Researcher: The target is a peptidylprolyl isomerase from Dikarya: MRFTSLLCGVIGATVVFAKLNPEDLLDVGEVGIEITKQIPIDECKIKASNGDTVVVHYTGKLEESDEVFDSSYEREKPLTFQLGVGQVIRGWDLGLLGMCVGEERTLTIPSGYGYGTRGIPGLIPGDATLVFDVKLINAVNKN
The starting antibody Fv, numbered sequentially along each chain: VH: EVQLVESGGGLVQPGGSLRLSCAASGFFQPLDYTHWVRQAPGKGLEWVASILPSLGITYYADSVKGRFTISADTSKNTAYLQMNSLRAEDTAVYYCARDADAGILRYWGQGTLVTVSS VL: DIQMTQSPSSLSASVGDRVTITCRASQSIRYELAWYQQKPGKAPKLLIYSVPVLQSGVPSRFSGSRSGTDFTLTISSLQPEDFATYYCQQSYGYTPTFGQGTKVEIK

In silico complex, binder last:
């Protein structure tokens, strides 16, 4: 009896291929969304939707090092932009959808939804995963 | 909504100088790049220069290095292209473009024509 | 410099045709490629980025794909408003570079 037969039976259908290509790994992962302050449904008067003008406070850091690279709190001014139209990185356009005003989220943004293989010199390395703590201060729905 | 308006184009003799402006209105983000892209008559798009104003980072195409300087005034939400030692091959429509993720040109102005001719 | 070689330089097509435009990078740029449409007298307009991702408001008849360093823009059923010049652009390096352009003309 070969031991490989026993491992296959226990591990199930999982197959490990020896040739994974980490250099060309498309960042097909999704934006990770963790709601860190939930707004009760009966108190959620406005949800952020594509096309809305939104106002957010945020702190952005590198996942690997925990270094903060940007914060609206340090500027003492929230960021105002139109959601879903590419005024911000794609990870924000996807990760802020459905936020209630007052809600807080931690977004984990793979580099393909952020600053890609290039990054920003001296600030964000290439292929960096970004972590944002975001608070939705206000939203004006587009009708 | 982001709007970009270029200005400062015109007719100039070879060896002359011009300063282009790109006034942006609407949304501001600290990590936005501003780019200048030119298009000679009947030709394709050629990237010229980029600036990330929040960090003072600039890049130039080899064809303009040492002659052109990109700058920004964040208080006016305006980027500039100072063009010195102009040559006939610099004749083009100059567009400014802006993006949120450094390299994807999502917003464009309508362009300003620079003609370098004696 | 990363060179982007675009082909064909021009093509003639009729409304309803399937149109394919190819762009080749001189080195690996992974998924970092965008496509722009430019109509005469107008600024370029972003169509597609990161290979297959459609910009907001772009019709679904436009699609992008990649095979190694070869990238393809496809228009599945050409419409009258699609007669324009198309450019690819790499966003992999710090200095973006464009293909030479493909002019799509009415037959």
């Amino acid at each position: 009896m070969r031991f490989t037969s026993l491992l296959c039976g226990v591990i199930g259908a999982t197959v490990v291929f020896a040739k994974l290509n980490p250099e060309d790994l498309l960042d097909v992962g999704e934006v990770g969304i963790e709601i860190t302050k939930q707004i009760p449904i009966d108190e959620c008067k406005i949800k952020a939707s594509n096309g809305d003008t939104v106002v957010v406070h945020y702190t952005g850091k590198l996942e690997e090092s925990d270094e903060v690279f940007d914060s609206s709190y340090e500027r003492e001014k929230p960021l105002t932009f139109q959601l879903g139209v590419g005024q911000v990185i794609r990870g924000w356009d996807l990760g802020l959808l459905g936020m209630c005003v007052g809600e807080e989220r931690t977004l984990t943004i793979p580099s393909g939804y952020g600053y890609g293989t290039r990054g920003i010199p001296g600030l964000i390395p290439g292929d960096a995963t970004l972590v944002f703590d975001v608070k939705l201060i206000n939203a004006v729905n587009k009708n | 909504e982001v709007q970009l308006v270029e200005s400062g184009g015109g007719l100039v003799q070879p060896g002359g100088s011009l300063r282009l402006s790109c006034a942006a209105s609407g949304f501001f983000q600290p990590l936005d790049y501003t780019h200048w892209v030119r298009q000679a008559p009947g030709k394709g798009l050629e990237w010229v220069a980029s600036i990330l104003p929040s960090l003072g980072i600039t890049y130039y195409a080899d064809s303009v290095k040492g002659r052109f300087t990109i700058s920004a005034d964040t208080s006016k939400n305006t980027a500039y292209l100072q063009m010195n030692s102009l040559r006939a091959e610099d004749t083009a429509v100059y567009y400014c473009a802006r993006d949120a993720d450094a390299g994807i040109l999502r917003y464009w102005g309508q362009g300003t024509l620079v003609t370098v001719s004696s | 410099d990363i060179q982007m070689t675009q082909s064909p330089s021009s093509l003639s097509a009729s409304v309803g045709d399937r149109v394919t435009i190819t762009c080749r990078a001189s080195q690996s740029i992974r998924y970092e490629l965008a496509w722009y449409q430019q109509k005469p007298g107008k600024a370029p307009k972003l169509l597609i980025y990161s290979v297959p991702v459609l910009q907001s408001g772009v019709p679904s008849r436009f699609s992008g794909s990649r095979s190694g360093t070869d990238f393809t823009l496809t228009i599945s059923s050409l419409q009258p408003e699609d007669f324009a010049t198309y450019y690819c652009q790499q966003s992999y390096g710090y200095t973006p570079t464009f293909g030479q352009g493909t002019k799509v003309e009415i037959k």

Modeller: All structures and outcomes here are computed, not measured by experiment.

Researcher: Should the mutant with light R30K and Y31Q in CDR-L1 and Y92Q in CDR-L3 be considered a downgrade from the starting design?

Modeller: No, it is predicted to be essentially a lateral move. Lys30 gives up arginine's salt bridge with target Asp127, keeps touching target Thr117 and reaches target Asp24. Gln31 trades a ring contact with target Leu26 for a hydrogen bond to its backbone, while Gln92 only grazes target Thr117 and Arg118. Gains and losses may cancel. The starting design remains the incumbent.

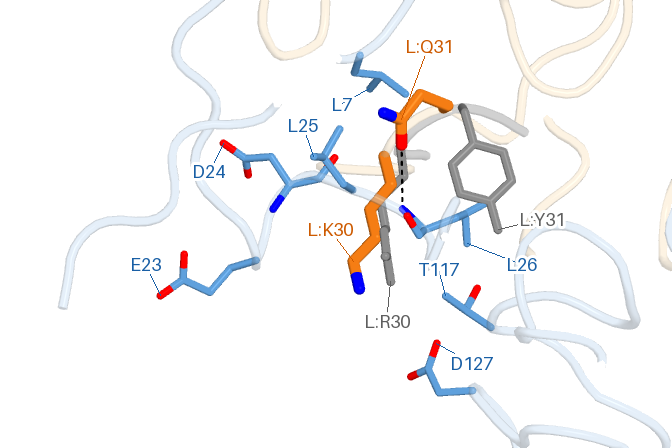
Light R30K and Y31Q near target Asp24, Leu26, Thr117 and Asp127, with old side chains gray, new ones orange and target residues blue. Dashes in these pictures mark polar contacts in a single prediction; a bond that most other predictions lack is treated as absent in the text.

Researcher: Tell me what heavy P30R, in CDR-H1, does to affinity for the target.

Modeller: It raises predicted affinity. Proline simply rests against target Arg75. Arginine forms a salt bridge with target Asp70 and a hydrogen bond to the backbone of target Phe69, which apparently outweigh the like charge of nearby Arg75. This mutant becomes the incumbent.

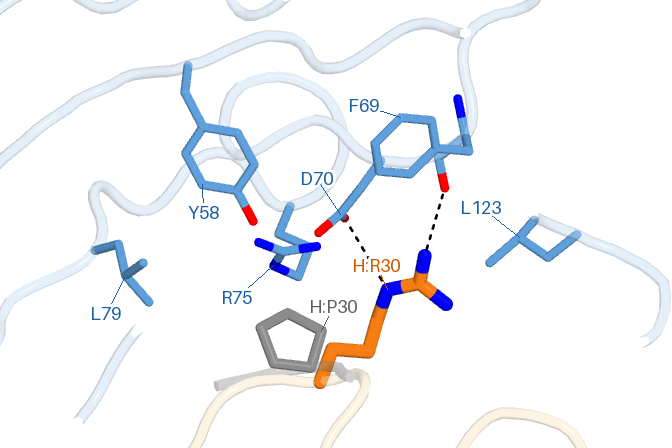
Heavy P30R with target Phe69, Asp70 and Arg75.

Researcher: What verdict would you give heavy I57Y, in CDR-H2?

Modeller: Neutral; computed binding is flat. Tyrosine keeps isoleucine's contact with target Pro121 and adds a hydrogen bond to its backbone. Such a bond may earn little if it only replaces one to water. Ile57 stays.

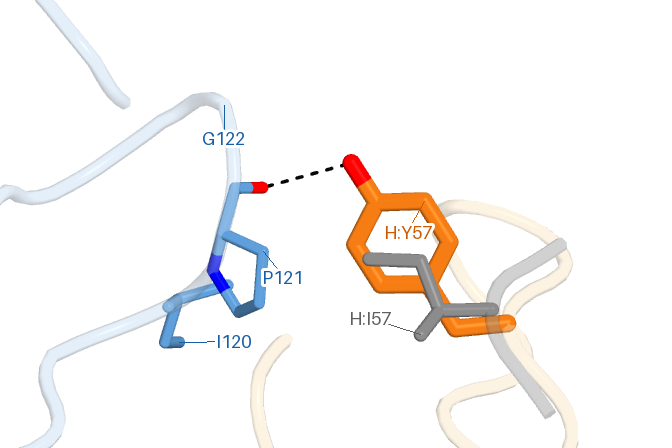
Heavy I57Y beside target Ile120 and Pro121.

Researcher: Would heavy L31Y, in CDR-H1, bind better or worse than the incumbent?

Modeller: Worse, by prediction. Like leucine, tyrosine lies against target Ile120 and Leu123, and it also reaches target Asp70. However, heavy Arg30 and Arg106 lose their hydrogen bonds to the backbones of target Phe69 and Gly86, respectively. The larger ring may displace its surroundings, so Leu31 is retained.

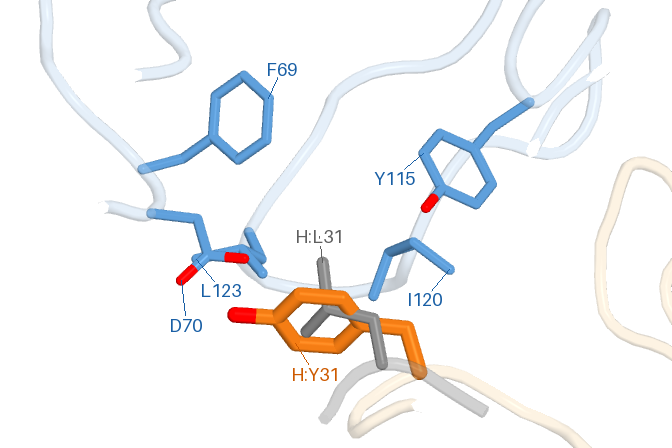
Heavy L31Y among target Asp70, Ile120 and Leu123.

Researcher: Does light Y94E, in CDR-L3, undermine what the incumbent already does well?

Modeller: No, it keeps pace in the predictions. Tyrosine hydrogen-bonds to the backbone of target Arg118 and leans on that residue and target Pro121. Glutamate loses the ring contacts and bonds to Arg118 through its own backbone, with no salt bridge despite the opposite charges. The ring seems dispensable, but the edit is not adopted.

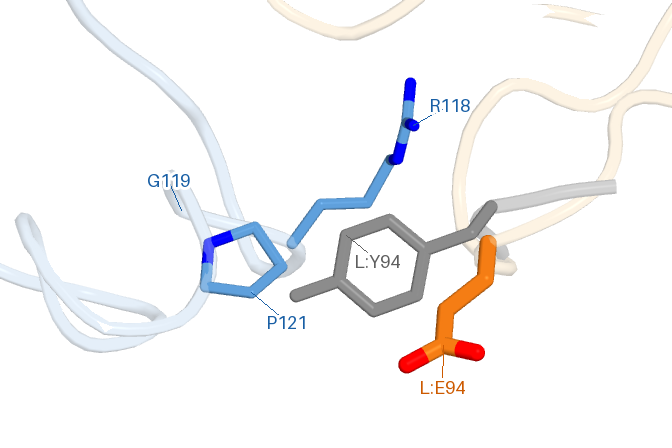
Light Y94E near target Arg118 and Pro121.

Researcher: Does light Q55M, in CDR-L2, weaken binding?

Modeller: No, modelled binding looks unaffected. Glutamine only brushes target Val85, and methionine finds no lasting contact, so the position appears peripheral. A salt bridge appears elsewhere, between heavy Asp99 and target Arg118, without shifting the outcome. The incumbent stands.

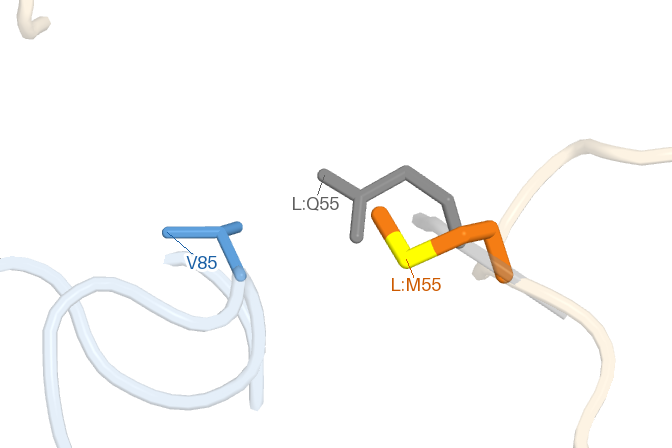
Light Q55M near target Val85.

Researcher: Should light Y94Q, in CDR-L3, be considered a downgrade?

Modeller: No, it is a predicted upgrade. Glutamine sheds tyrosine's ring contacts but keeps the hydrogen bond to the backbone of target Arg118. Elsewhere, heavy Leu31 meets target Phe69, and light Glu32 nestles against target Thr117. An amide can donate a hydrogen bond where glutamate's carboxylate cannot, though the contacts do not fully explain its advantage over tyrosine. Gln94 joins the incumbent.

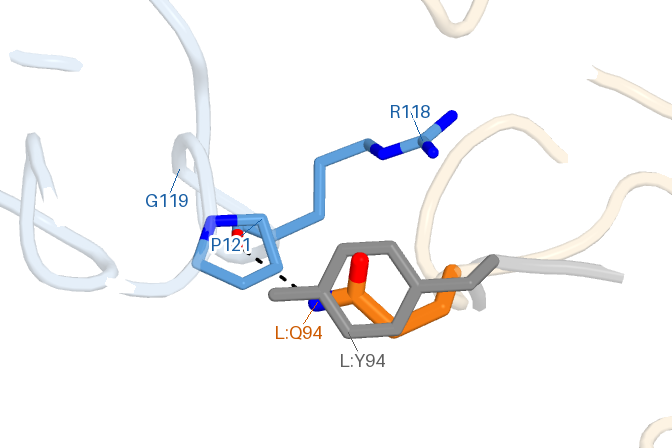
Light Y94Q with target Arg118, Gly119 and Pro121.

Researcher: Tell me what light E32Y, in CDR-L1, does to affinity.

Modeller: It lowers predicted affinity sharply. Glutamate hydrogen-bonds to both the backbone and side chain of target Thr117, whereas tyrosine merely lies against Thr117 and target Gly116. Heavy Arg30 also loses its bond to target Phe69. The carboxylate looks like an anchor that a ring cannot replace, and Glu32 stays.

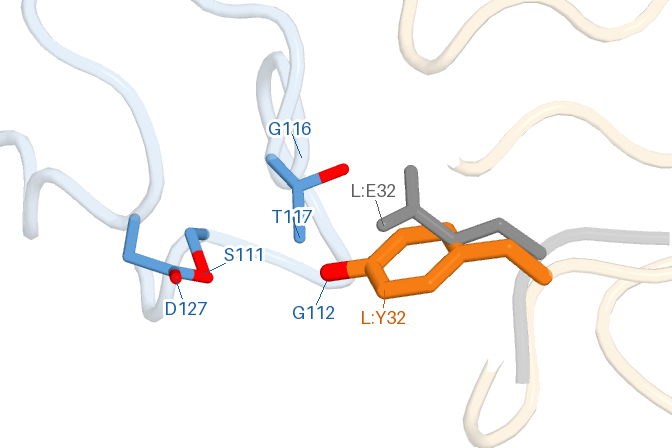
Light E32Y beside target Gly116 and Thr117.

Researcher: What is your verdict on heavy D101G, in CDR-H3?

Modeller: Favourable; computed binding goes up. Aspartate sits against target Ile89, a poor partner for a charge. Glycine drops that contact and hydrogen-bonds to target Arg118 through its backbone, while heavy Leu31 and Tyr33 gain contacts with target Tyr115 and Ile120, respectively. Removing the side chain probably lets the loop settle more comfortably. Gly101 is carried forward.

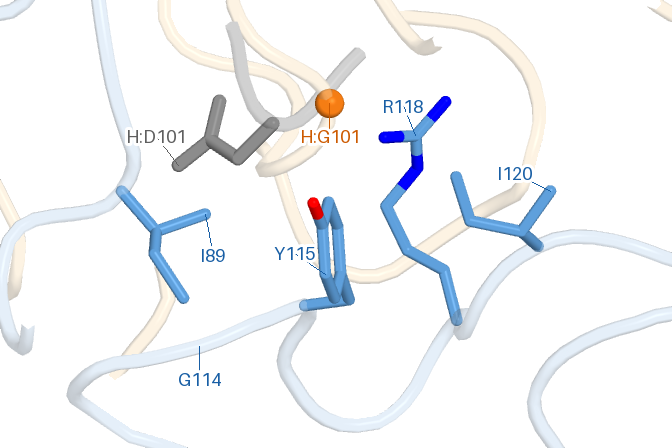
Heavy D101G near target Ile89, Tyr115 and Arg118.

Researcher: With heavy Gly101 in place, would light E32Y bind better or worse than the incumbent?

Modeller: Worse is again the prediction, though less severely. Glutamate's hydrogen bonds to target Thr117 give way to the same ring contacts with Gly116 and Thr117, and light Arg30 also loses its bond to Thr117. A loss in both backgrounds supports keeping Glu32.

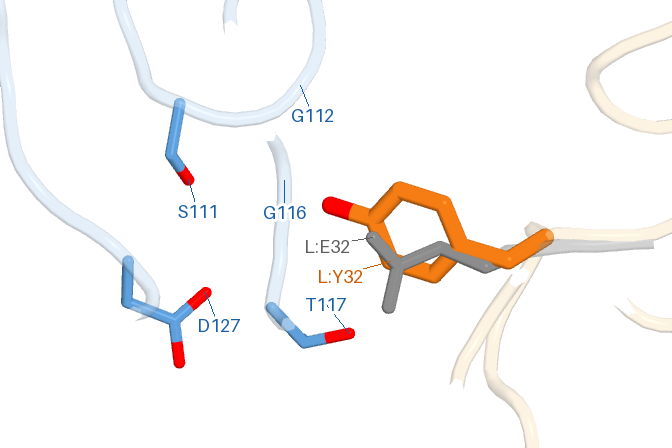
Light E32Y in the heavy Gly101 background, near target Gly116 and Thr117.

Researcher: Do heavy Q29H in CDR-H1, heavy A102I in CDR-H3 and light Q94Y in CDR-L3 together undermine the incumbent?

Modeller: Yes, they are predicted to undermine it. Both heavy positions had only glancing contacts; now His29 hydrogen-bonds to target Asp70 and Ile102 presses on target Tyr115. Light Tyr94 keeps the bond to the backbone of target Arg118 and adds ring contact there. Yet heavy Leu31 loses target Tyr115, and heavy Tyr33 loses target Ile120. The reversion fits the earlier preference for Gln94, but no single edit can be blamed. None is kept.

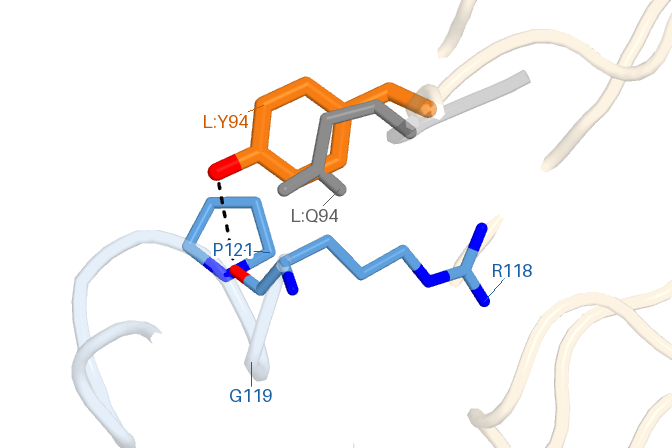
Light Q94Y beside target Arg118 and Pro121.

Researcher: Does heavy F27Y, in CDR-H1, weaken binding?

Modeller: No, predicted binding is about unchanged. Either ring rests on target Thr80 and Phe81. Tyrosine loses the contact with target Thr53, and its hydroxyl gains no hydrogen bond, so the shared ring seems sufficient. Phe27 remains.

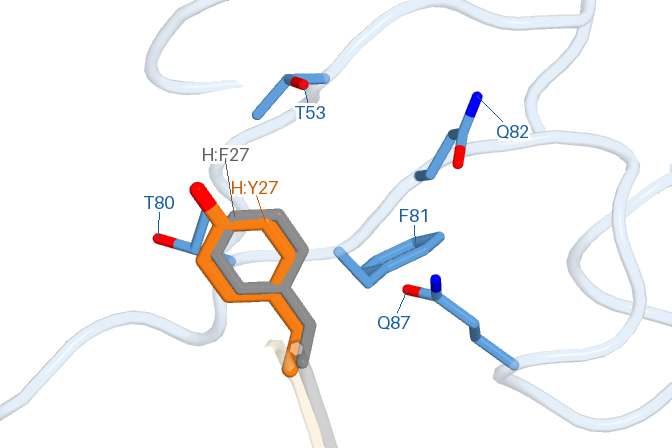
Heavy F27Y against target Thr53, Thr80 and Phe81.

Researcher: Is the mutant with heavy L52N and L55Y in CDR-H2 and R106M in CDR-H3 a downgrade?

Modeller: Yes, a large predicted downgrade. Leu52 skims target Ile120, while asparagine holds no contact. Tyr55 touches target Leu123 as leucine does, and Met106 touches target Gly86 as arginine does. Light Glu32 and Gln94 lose close packing with target Thr117 and Pro121, respectively. These modest changes do not explain so large a drop or identify its source. The incumbent is unchanged.

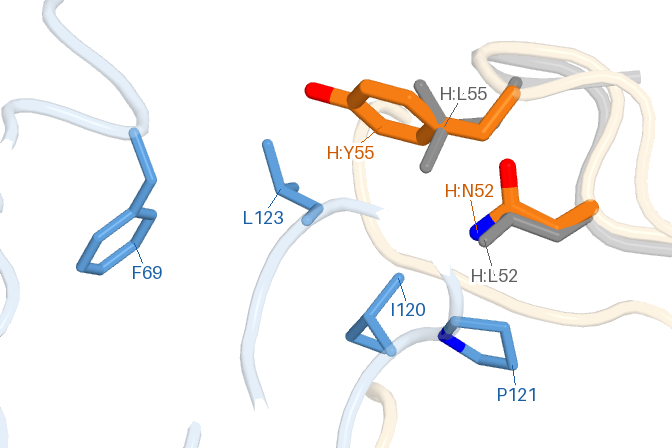
Heavy L55Y and L52N near target Ile120 and Leu123.

Researcher: Tell me what heavy G101K, in CDR-H3, does to affinity.

Modeller: It greatly lowers computed affinity. Glycine's backbone bond to target Arg118 disappears, and lysine pushes in among target Val88, Ile89 and Tyr115. That likely puts a charge in hydrophobic surroundings without a partner. Both charged residues fare worse than glycine, although size could matter as much as charge. Gly101 stays.

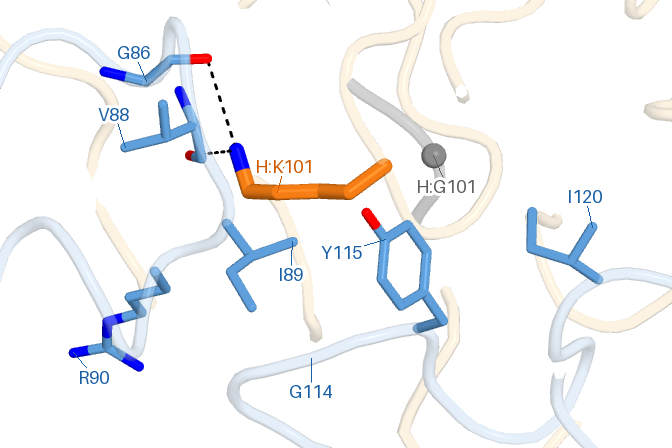
Heavy G101K among target Val88, Ile89 and Tyr115.

Researcher: What verdict would you give heavy Y33W in CDR-H1, heavy R106F in CDR-H3 and light G93N in CDR-L3?

Modeller: Favourable; predicted binding rises. Trp33 covers target Ile120 and Pro121, where tyrosine touches Arg118 and Ile120. Phe106 extends arginine's contact with target Gly86 to Val85, and light Asn93 preserves glycine's backbone bond to target Arg118. Heavy Tyr59 also reaches Pro121, and light Tyr92 gains a backbone-to-backbone bond with Arg118. Broader nonpolar contact plausibly helps, but the credit belongs to the set, which enters the incumbent.

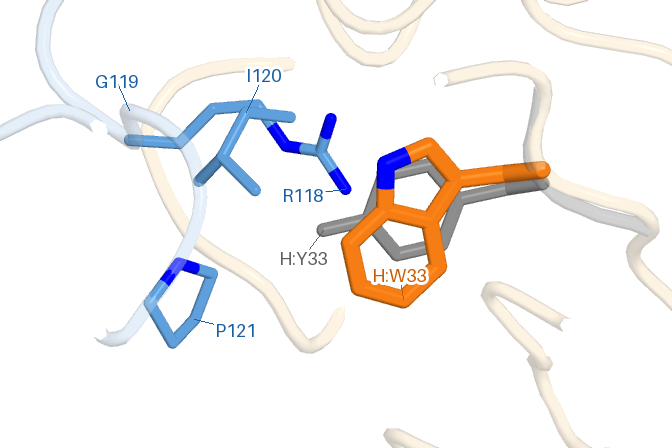
Heavy Y33W beside target Arg118, Ile120 and Pro121.

Researcher: Which design is best overall?

Modeller: That last mutant, carrying heavy P30R, Y33W, D101G and R106F with light G93N and Y94Q. It is predicted to bind far better than the start, with a confidently modelled interface.
Its sequence: VH: EVQLVESGGGLVQPGGSLRLSCAASGFFQRLDWTHWVRQAPGKGLEWVASILPSLGITYYADSVKGRFTISADTSKNTAYLQMNSLRAEDTAVYYCARDAGAGILFYWGQGTLVTVSS VL: DIQMTQSPSSLSASVGDRVTITCRASQSIRYELAWYQQKPGKAPKLLIYSVPVLQSGVPSRFSGSRSGTDFTLTISSLQPEDFATYYCQQSYNQTPTFGQGTKVEIK

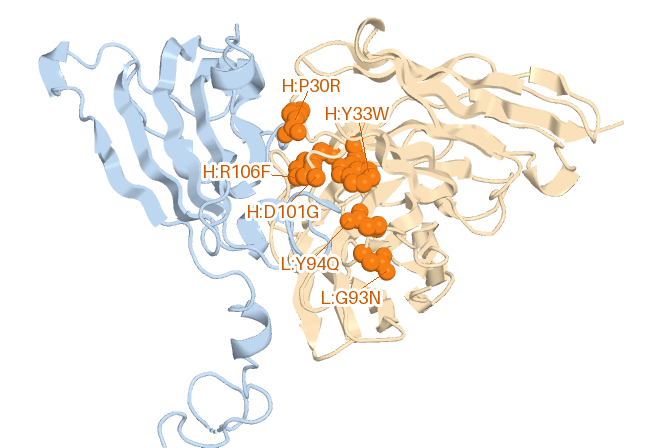
The whole final complex, with the target pale blue, the binder pale orange and side chains that differ from the start as orange spheres.

Researcher: What does this target want from a binder?

Modeller: The predictions favour hydrogen bonding along the target's Thr117–Arg118 loop. Light Glu32 holds Thr117, while light Gln94 and the backbones of heavy Gly101 and light residues 92 and 93 engage Arg118. Heavy Arg30 supplies a long, positive side chain for target Asp70.

Around these, they favour nonpolar cover: heavy Leu31 by target Phe69 and Leu123, and an aromatic ring at heavy 27 over target Thr80 and Phe81. Heavy Trp33 over target Ile120 and Pro121 and heavy Phe106 by target Val85 are supported only as part of a combination.

They disfavour tyrosine at light 32 or heavy 31, and charged side chains at heavy 101, where glycine does best of those tried. The edits at heavy 57 and light 55 make little difference, and extra contacts alone do not reliably improve predicted binding.